The target is a DUF465 domain-containing protein from Alphaproteobacteria.

Target sequence: MTRKSPDEKIMKPYLRKLMREHRNLNRLIDTSKSALAREDLKAMKRLRLRLKDKIVALQRHYYGRGLAG

Starting nanobody (VHH), numbered sequentially along the chain: EVQLVESGGGLVQPGGSLRLSCAASGFLLIEYVASWVRQAPGKGLEWIGRILNSLGIEYNPSLKSLVTISRDNSKNTLYLQMNSLRAEDTATYYCAKSFIVFGDPSGFGDLDYWGQGTTVTVSS

This is the structural model for those sequences.
């Protein structure tokens, strides 16, 4: 039985969606390294970076003090 | 400054074809999910399709046989080729960008930035 943390209940639905996207994108990059052209892999890693930056910005907005630690 | 500028709309006869363009500036289209969306007069938004690199192109199943999405990275421009146009394809056509690769493509709130749109009218 998986216990849900209080933070999951108060996160905005969009932030949760972005976090799922980041996990899924990480998996795709990991499993696709040898199948992708170098330029496509670089672009996908750049999207991952942009997505992480957005996640961090939203977490800082909603949780402020806790994210600064 | 971030911009998406659609062009190529106009009046076309039923059965005709039209190619829309979306020129991006301030960011590289190849680094994001790029989407085409349309809105017919008096109707809601309808997703057409999206492209991200080598992840491929995903189309709305009801439009798949009528449209082709492509991208020219050297011009940082997205294209929508439409064929066999009918009156029901009359709409304003928008391009947009997103961070969302795996989410529901009809989640229009996930579209980070939108162009102003270009209007296509299919009429005799």
């Amino acid at each position: 039985m998986t216990r849900k943390s209080p933070d999951e209940k108060i996160m905005k639905p969009y932030l949760r969606k972005l976090m799922r996207e980041h996990r899924n994108l990480n998996r795709l990059i990991d499993t696709s390294k040898s199948a992708l052209a170098r330029e496509d892999l670089k672009a996908m890693k750049r999207l991952r970076l942009r997505l992480k930056d957005k996640i961090v910005a939203l977490q800082r907005h909603y949780y402020g003090r806790g994210l600064a630690g | 400054e971030v911009q998406l500028v659609e062009s190529g709309g106009g009046l076309v006869q039923p059965g005709g074809s039209l190619r829309l363009s979306c020129a991006a500036s301030g960011f590289l289209l190849i680094e994001y999910v790029a989407s085409w969306v349309r809105q017919a007069p008096g109707k809601g938004l309808e997703w057409i399709g999206r492209i991200l690199n080598s992840l491929g192109i995903e189309y709305n199943p009801s439009l798949k046989s009528l449209v082709t999405i492509s991208r020219d990275n050297s011009k940082n421009t997205l294209y929508l080729q439409m064929n066999s146009l009918r009156a029901e394809d009359t709409a304003t056509y928008y391009c947009a960008k997103s961070f969302i690769v795996f989410g529901d493509p009809s989640g229009f709130g996930d579209l980070d930035y939108w162009g102003q749109g270009t209007t296509v009218t299919v009429s005799s």

Every structure and binding outcome here is computed, and none is measured.

Problem: Would L52W+N53Y strengthen how the nanobody grips the target?

Solution: No, the predicted grip is far weaker. In the starting design, CDR2 residues Leu52 and Asn53 rest against target Leu47 and Asp40, respectively. With two aromatic rings there, the nanobody cannot be placed reliably, perhaps because of the added bulk. The starting design remains the template, the best design so far, from which each candidate is made and against which it is judged.

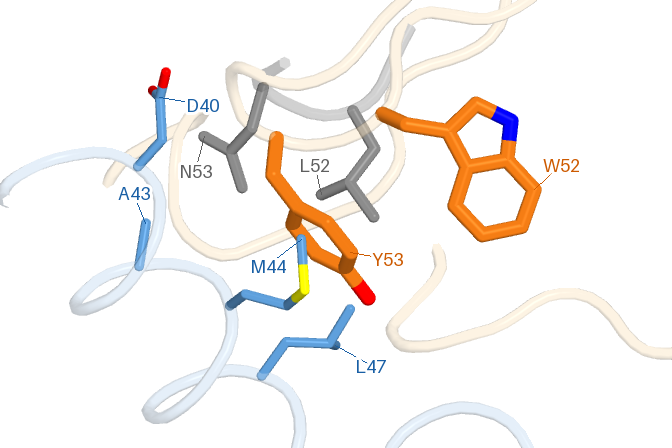
L52W+N53Y laid onto the template's pose, with old side chains in gray, new ones in orange and target Asp40, Ala43, Met44 and Leu47 in blue. These views use one predicted model apiece and draw its polar contacts as dashes; the text follows the consensus of the predictions, so the two can differ.

Problem: Predict the consequence of E31D+L55G for target engagement.

Solution: Engagement is expected to be much weaker. Glu31 in CDR1 forms a salt bridge with target Arg46, while Leu55 in CDR2 lies against target Leu28 and Met44. The candidate shortens the acid, removes the hydrophobic side chain and yields no trustworthy complex. Either mutation could be responsible.

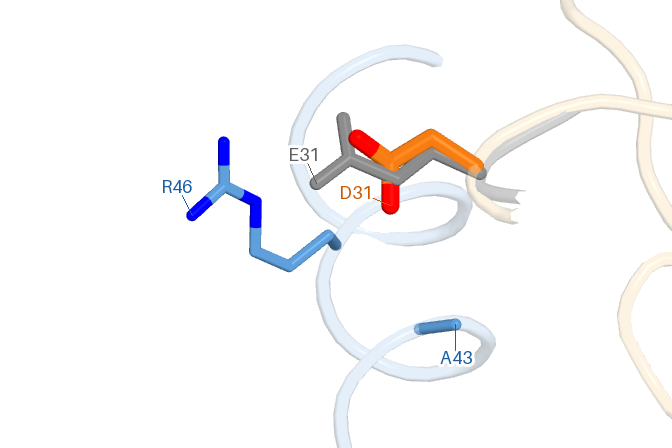
E31D laid onto the template's pose, beside target Ala43 and Arg46.

Problem: The budget covers only candidates predicted to improve binding. Does I100R+D110W qualify?

Solution: It doesn't; predicted binding drops sharply. In CDR3, Ile100 contacts target Lys17 and Glu21, and Asp110 pairs with that same lysine. The candidate has no dependable binding position. Adding a positive charge near the lysine while taking away its acidic partner is a plausible cause.

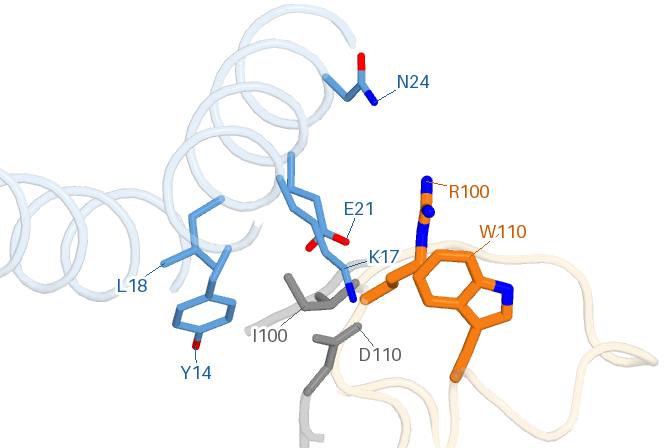
I100R+D110W with target Tyr14, Lys17, Leu18, Glu21 and Asn24.

Problem: Can E31A be regarded as beneficial for engagement of the target?

Solution: No, it is predicted to be highly detrimental. Binder Glu31 both leans on target Arg46 and balances its charge. Alanine has neither the reach nor the charge, and the modelled complex becomes uncertain. Since this mutation comes alone, it suggests that an acid facing the arginine is an important anchor.

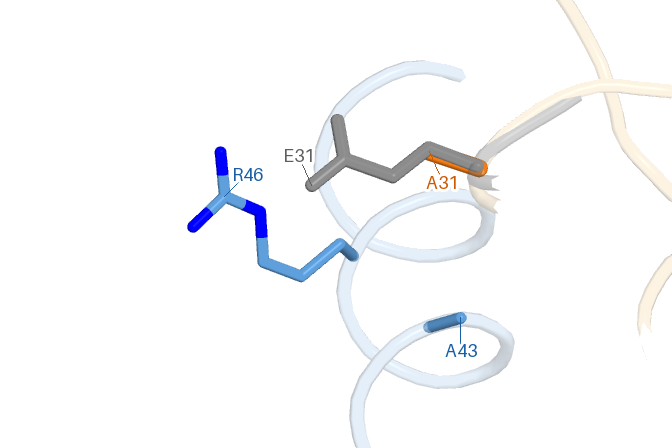
E31A superimposed on the template's pose, near target Ala43 and Arg46.

Problem: Does E31D+G107D render the nanobody less effective at binding the target?

Solution: No, it is predicted to be more effective. Binder Asp31 keeps the salt bridge to target Arg46 and adds one to Arg50. In CDR3, Asp107 pairs with target Lys17, where glycine has no lasting contact. Binder Ile100 also reaches target Leu18, although binder Gly103 loses its backbone hydrogen bond to target Glu21.

Both acids suit their basic surroundings, so the credit cannot be assigned to one. Aspartate's success here does make L55G the likelier cause of the E31D+L55G loss. This candidate becomes the template.

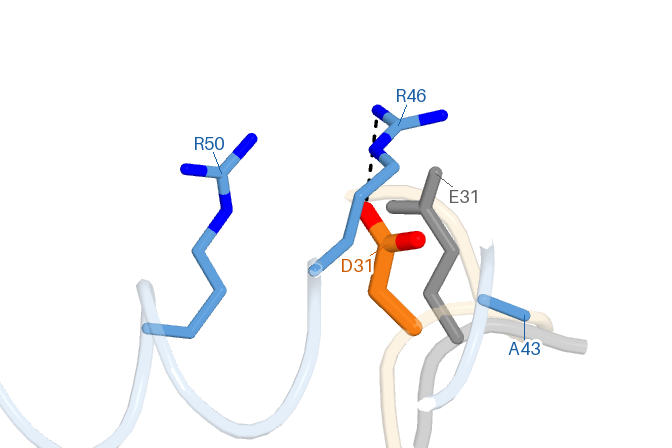
E31D with target Ala43, Arg46 and Arg50.

Problem: Does N53L make the binder–target association less stable?

Solution: No, computed stability is about the same. In the current template, binder Asn53 sits against target Ala43, whereas leucine meets target Met44 and Leu47. These hydrophobic neighbours suit leucine, but the exchange apparently brings no net gain, and the template keeps Asn53.

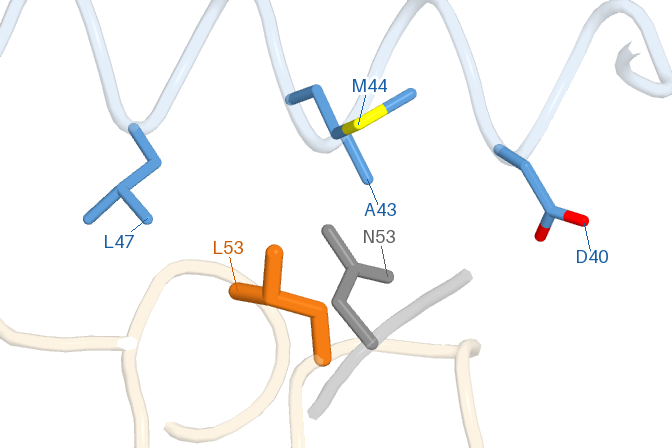
N53L among target Asp40, Ala43, Met44 and Leu47.

Problem: Would G56N strengthen the nanobody's grip on the target?

Solution: Yes, it strengthens predicted binding. Gly56 in CDR2 has no consistent contact, while asparagine reaches target Leu28. Binder Ile30 and Leu52 also gain contacts with target Glu39 and Met44, respectively, and a backbone hydrogen bond links binder Asp31 to target Arg50. In exchange, binder Asp31, Ser54 and Ile100 lose their respective packing against target Arg46, Asp40 and Leu18.

The benefit may come from the new side chain, from this wider resettling, or from both. G56N joins the template.

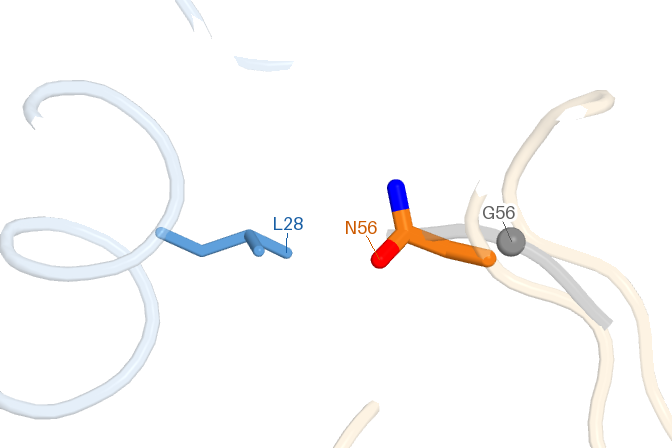
G56N beside target Leu28, with the previous binder laid onto the new pose.

Problem: Predict what I100R alone does to target engagement.

Solution: Weaker engagement is predicted. Like binder Ile100, the arginine lies against target Lys17 and Glu21, and it even forms a salt bridge with the glutamate. However, its charge sits close to the lysine's, and the backbone hydrogen bond from binder Gly103 to target Glu21, present again in this template, disappears. Those costs seem to outweigh the new bridge, so Ile100 stays.

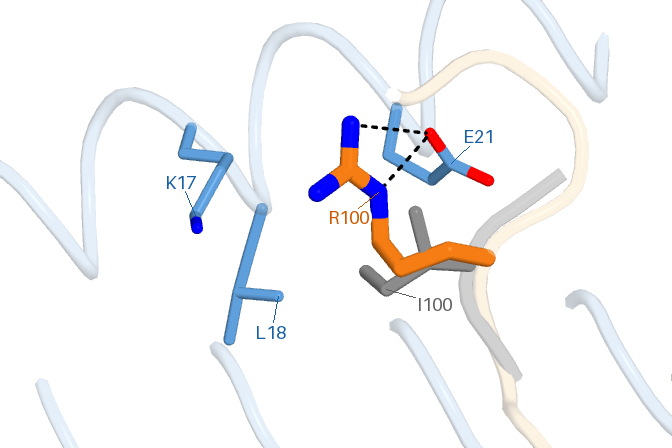
I100R with target Lys17, Leu18 and Glu21.

Problem: Only candidates expected to bind better can be funded. Does G103K qualify?

Solution: It doesn't; computed binding falls steeply. Gly103 in CDR3 hydrogen-bonds to target Glu21 through its backbone, and with lysine there no convincing complex emerges. The loop probably needs glycine's small size or backbone freedom to approach the target helix so closely.

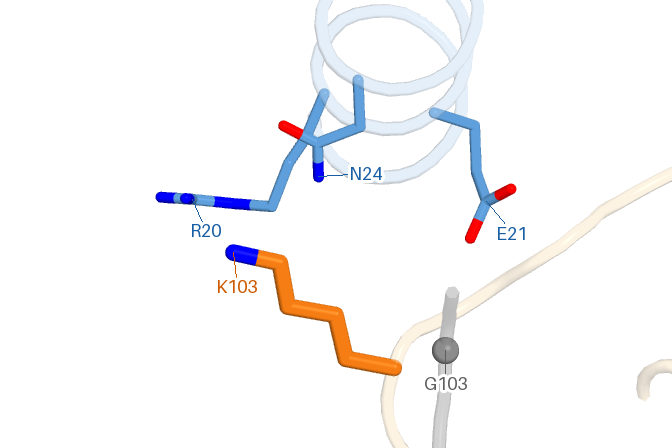
G103K laid onto the template's pose, near target Arg20, Glu21 and Asn24.

Problem: Can the CDR1 pair L28R+Y32T be regarded as beneficial for engagement?

Solution: Yes, it is predicted to be beneficial. Binder Leu28 has no regular partner, but arginine in its place forms a salt bridge with target Glu39. Binder Tyr32 rests on target Arg50, which the smaller threonine only grazes. The new charge pair is an appealing explanation, though neither mutation is tested alone. Both enter the template.

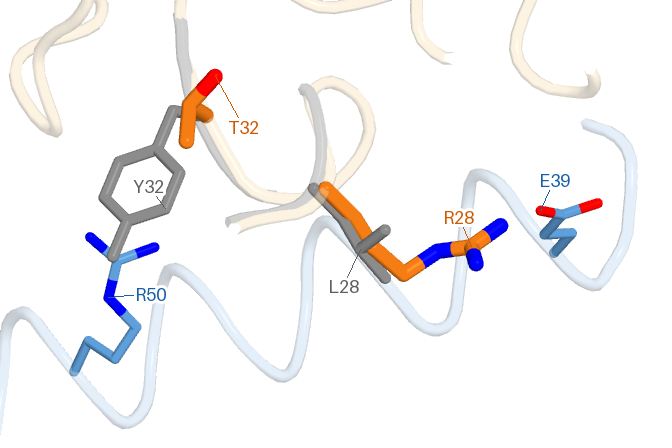
L28R+Y32T with target Glu39 and Arg50.

Problem: Does I30L+N53A leave the nanobody less effective at binding?

Solution: Yes, far less effective in the prediction. Binder Ile30 contacts target Glu39 and Ala43, whereas leucine shifts to target Arg46. Binder Asn53 lies against target Leu36 and Asp40, while alanine merely brushes target Ala43.

CDR3 gains some packing, but binder Leu52 and Leu55 lose hold of target Met44 and Ala35, and the backbone hydrogen bond between binder Asp31 and target Arg50 goes. The pair appears to unsettle both CDR1 and CDR2, and is not kept.

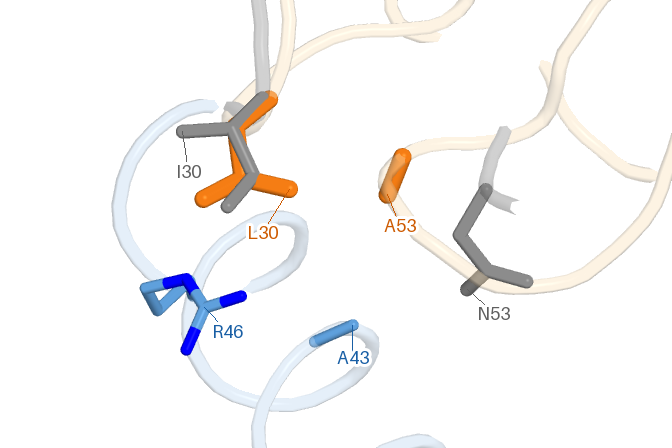
I30L+N53A near target Ala43 and Arg46, with the template laid onto the candidate's pose.

Problem: Does L52R+F99W destabilize the association?

Solution: Yes, the modelled association is much less stable. Binder Leu52 nestles against target Met44, while arginine only skims target Leu47. In CDR3, Phe99 contacts target Leu18, Leu51 and Lys54, and tryptophan trades the first of these for Arg50. Despite some new packing elsewhere, binder Ile30 loses its contacts and Asp31 its backbone hydrogen bond. A charge on a hydrophobic patch may be the trouble, but the larger ring could also contribute.

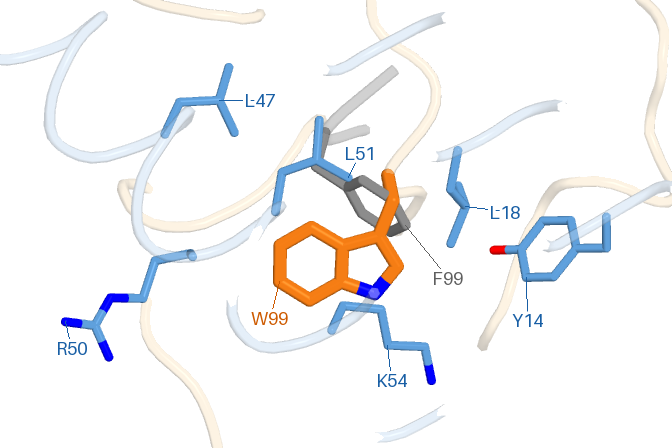
F99W with target Tyr14, Leu18, Leu47, Arg50, Leu51 and Lys54.

Problem: Would F99D tighten the grip on the target?

Solution: No, predicted binding stays roughly where it is. Binder Phe99's packing against target Leu18, Leu51 and Lys54 gives way to an aspartate that touches target Leu47 and forms salt bridges with Arg50 and Lys54. This part of the target mixes hydrophobic and basic residues, so charge pairing seems able to replace the ring's contribution. The template retains Phe99.

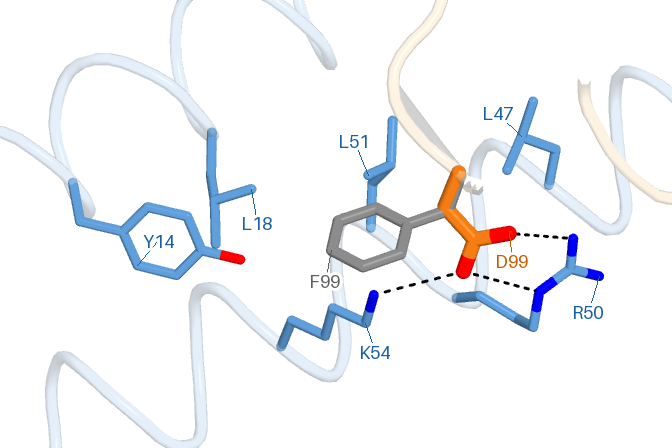
F99D among target Leu18, Leu47, Arg50, Leu51 and Lys54.

Problem: Predict the effect of R28N+D107A on target engagement.

Solution: Little or no change is expected. Binder Arg28 and Asp107 form salt bridges with target Glu39 and Lys17, respectively, and neither replacement keeps a lasting contact. The contacts alone do not explain why this costs so little. Although both bridges arrive with improved candidates, they seem dispensable here, a reason for caution in crediting them with those gains. The template is unchanged.

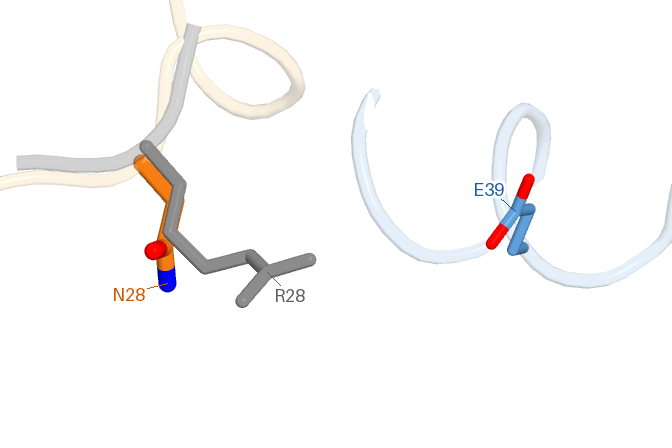
R28N beside target Glu39.

Problem: With money only for predicted improvements, does L52Q make the cut?

Solution: It doesn't; modelled binding goes down. Binder Leu52 sits against target Met44, whereas glutamine makes only glancing contact with target Leu25, Leu28, Met44 and Leu47. All of these are hydrophobic, so a polar amide probably finds little to repay the loss of its surrounding water.

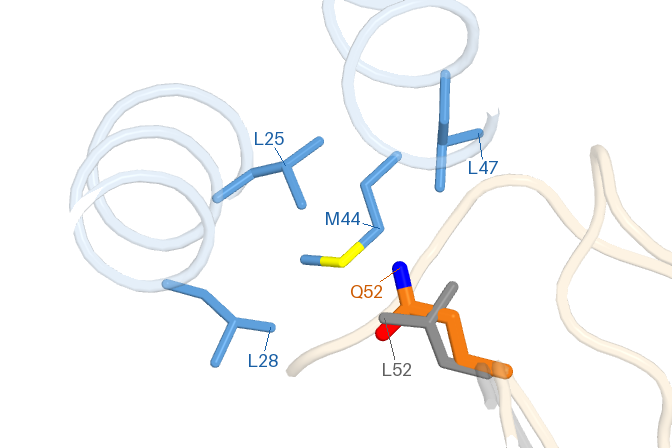
L52Q with target Leu25, Leu28, Met44 and Leu47.

Problem: Can L55D+N56D be considered beneficial for engagement?

Solution: No, it is computed to be severely detrimental. In this template, binder Leu55 covers target Ala35 and Leu36, and binder Asn56 touches target Leu28. With adjacent aspartates, the nanobody finds no reliable placement. Negative charges are likely a poor match for this nonpolar surface.

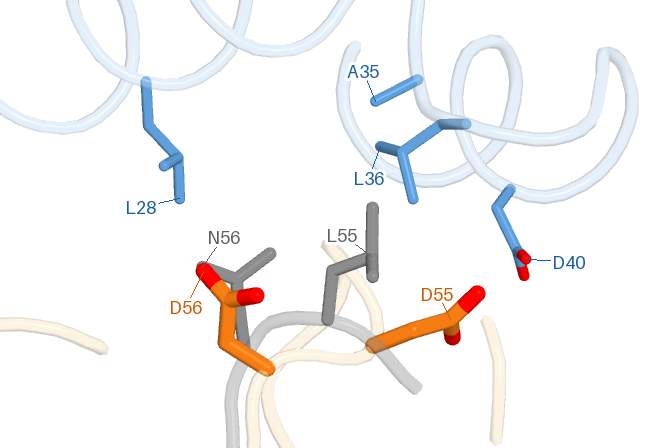
L55D+N56D overlaid on the template's pose, with target Leu28, Ala35, Leu36 and Asp40.

Problem: Does D31G+L55D render the nanobody a less effective binder?

Solution: Yes, it is predicted to be much less effective, and it docks differently. Binder Asp31's salt bridge to target Arg46 and backbone hydrogen bond to Arg50 vanish, leaving a glycine that scarcely reaches target Met44 and Leu47. Binder position 55 leaves target Ala35 and Leu36 for faint contact with target Leu28. Losing a charged anchor and a hydrophobic one together may be what lets the nanobody shift.

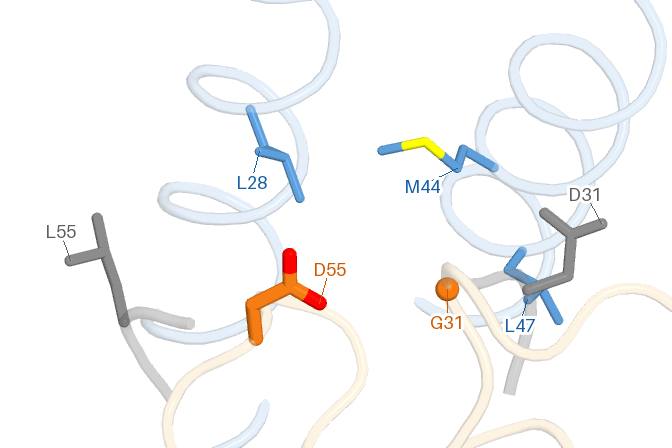
D31G+L55D near target Leu28, Met44 and Leu47, with the template laid onto the candidate's pose.

Problem: Does D31N+N56S make the complex less stable?

Solution: Yes, predicted stability is far lower. Binder Asn31 rests on target Ala43 instead of bonding to Arg46 and Arg50 as aspartate does. Binder Ser56 lacks asparagine's contact with target Leu28, and binder Asn53 slips off target Leu36. D31N preserves size while removing charge, which fits a need for an acid there, though N56S may share the blame.

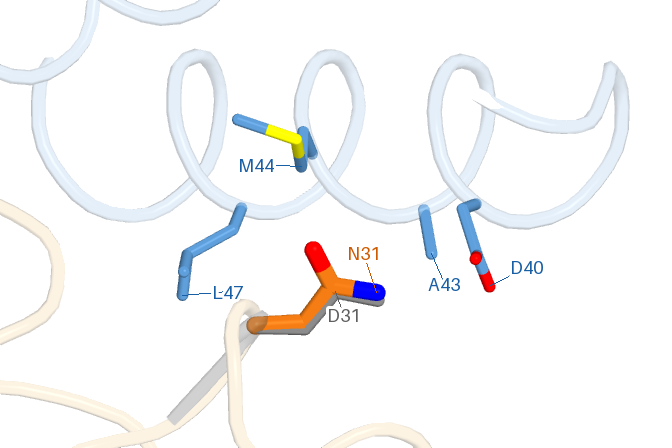
D31N with target Asp40, Ala43, Met44 and Leu47, with the template superimposed on the candidate's pose.

Problem: Would L55D+D107Y strengthen the nanobody's hold on the target?

Solution: No, it greatly weakens the predicted hold. The template has Leu55 against target Ala35 and Leu36, and Asp107 paired with target Lys17, while the candidate gives no dependable complex. Alanine is tolerated at binder position 107 alongside R28N, and every candidate containing L55D fares badly. Suspicion therefore falls on the lost leucine, although tyrosine's bulk cannot be excluded.

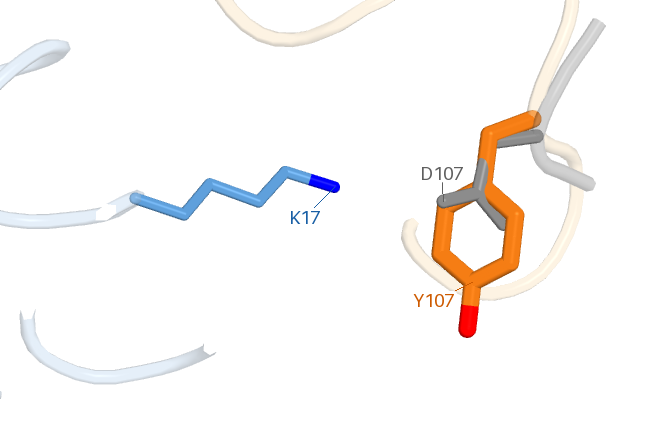
D107Y laid onto the template's pose, beside target Lys17.

The best design of the series carries L28R+E31D+Y32T+G56N+G107D. It is predicted to bind far better than the starting nanobody, and its interface is modelled with confidence.

Final sequence: EVQLVESGGGLVQPGGSLRLSCAASGFRLIDTVASWVRQAPGKGLEWIGRILNSLNIEYNPSLKSLVTISRDNSKNTLYLQMNSLRAEDTATYYCAKSFIVFGDPSDFGDLDYWGQGTTVTVSS

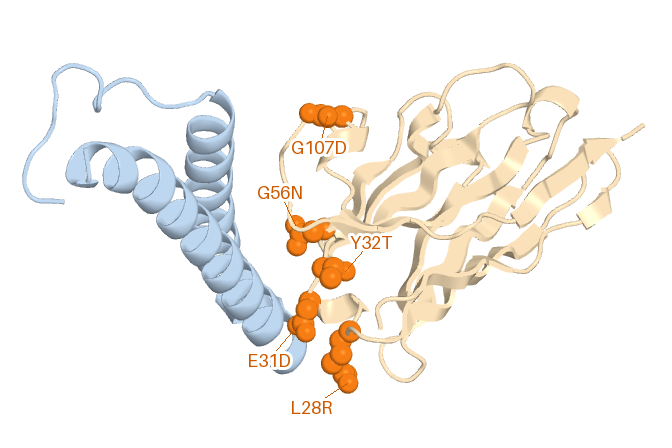
The whole final complex, with the target in pale blue, the binder in pale orange and the side chains that differ from the start as orange spheres.

For this target, the predictions favor an acid at binder position 31, facing target Arg46 and Arg50. The best design uses aspartate, with Ile30 beside it, and every candidate that removes the charge does far worse. In CDR2 they favor leucines at 52 and 55 against the hydrophobic surface around target Met44, Ala35 and Leu36, and asparagine over glycine at 56, where it reaches target Leu28. In CDR3 they favor Ile100 next to target Lys17 and Glu21, and glycine at 103. The backbone of binder Val101, Phe102 and Gly103 hydrogen-bonds to that glutamate, while the phenylalanine also lies across target Asn24, Leu25 and Leu28.

There is more freedom at binder position 99, which accepts phenylalanine or aspartate, and at 53, which accepts asparagine or leucine. The salt bridges from binder Arg28 and Asp107 appear optional, at least with binder Asp110 still available to target Lys17. The predictions argue against neutralizing binder position 31, placing polar or charged side chains at 52 or 55, putting arginine at 100 beside the target's lysine, or crowding position 103 with a long side chain.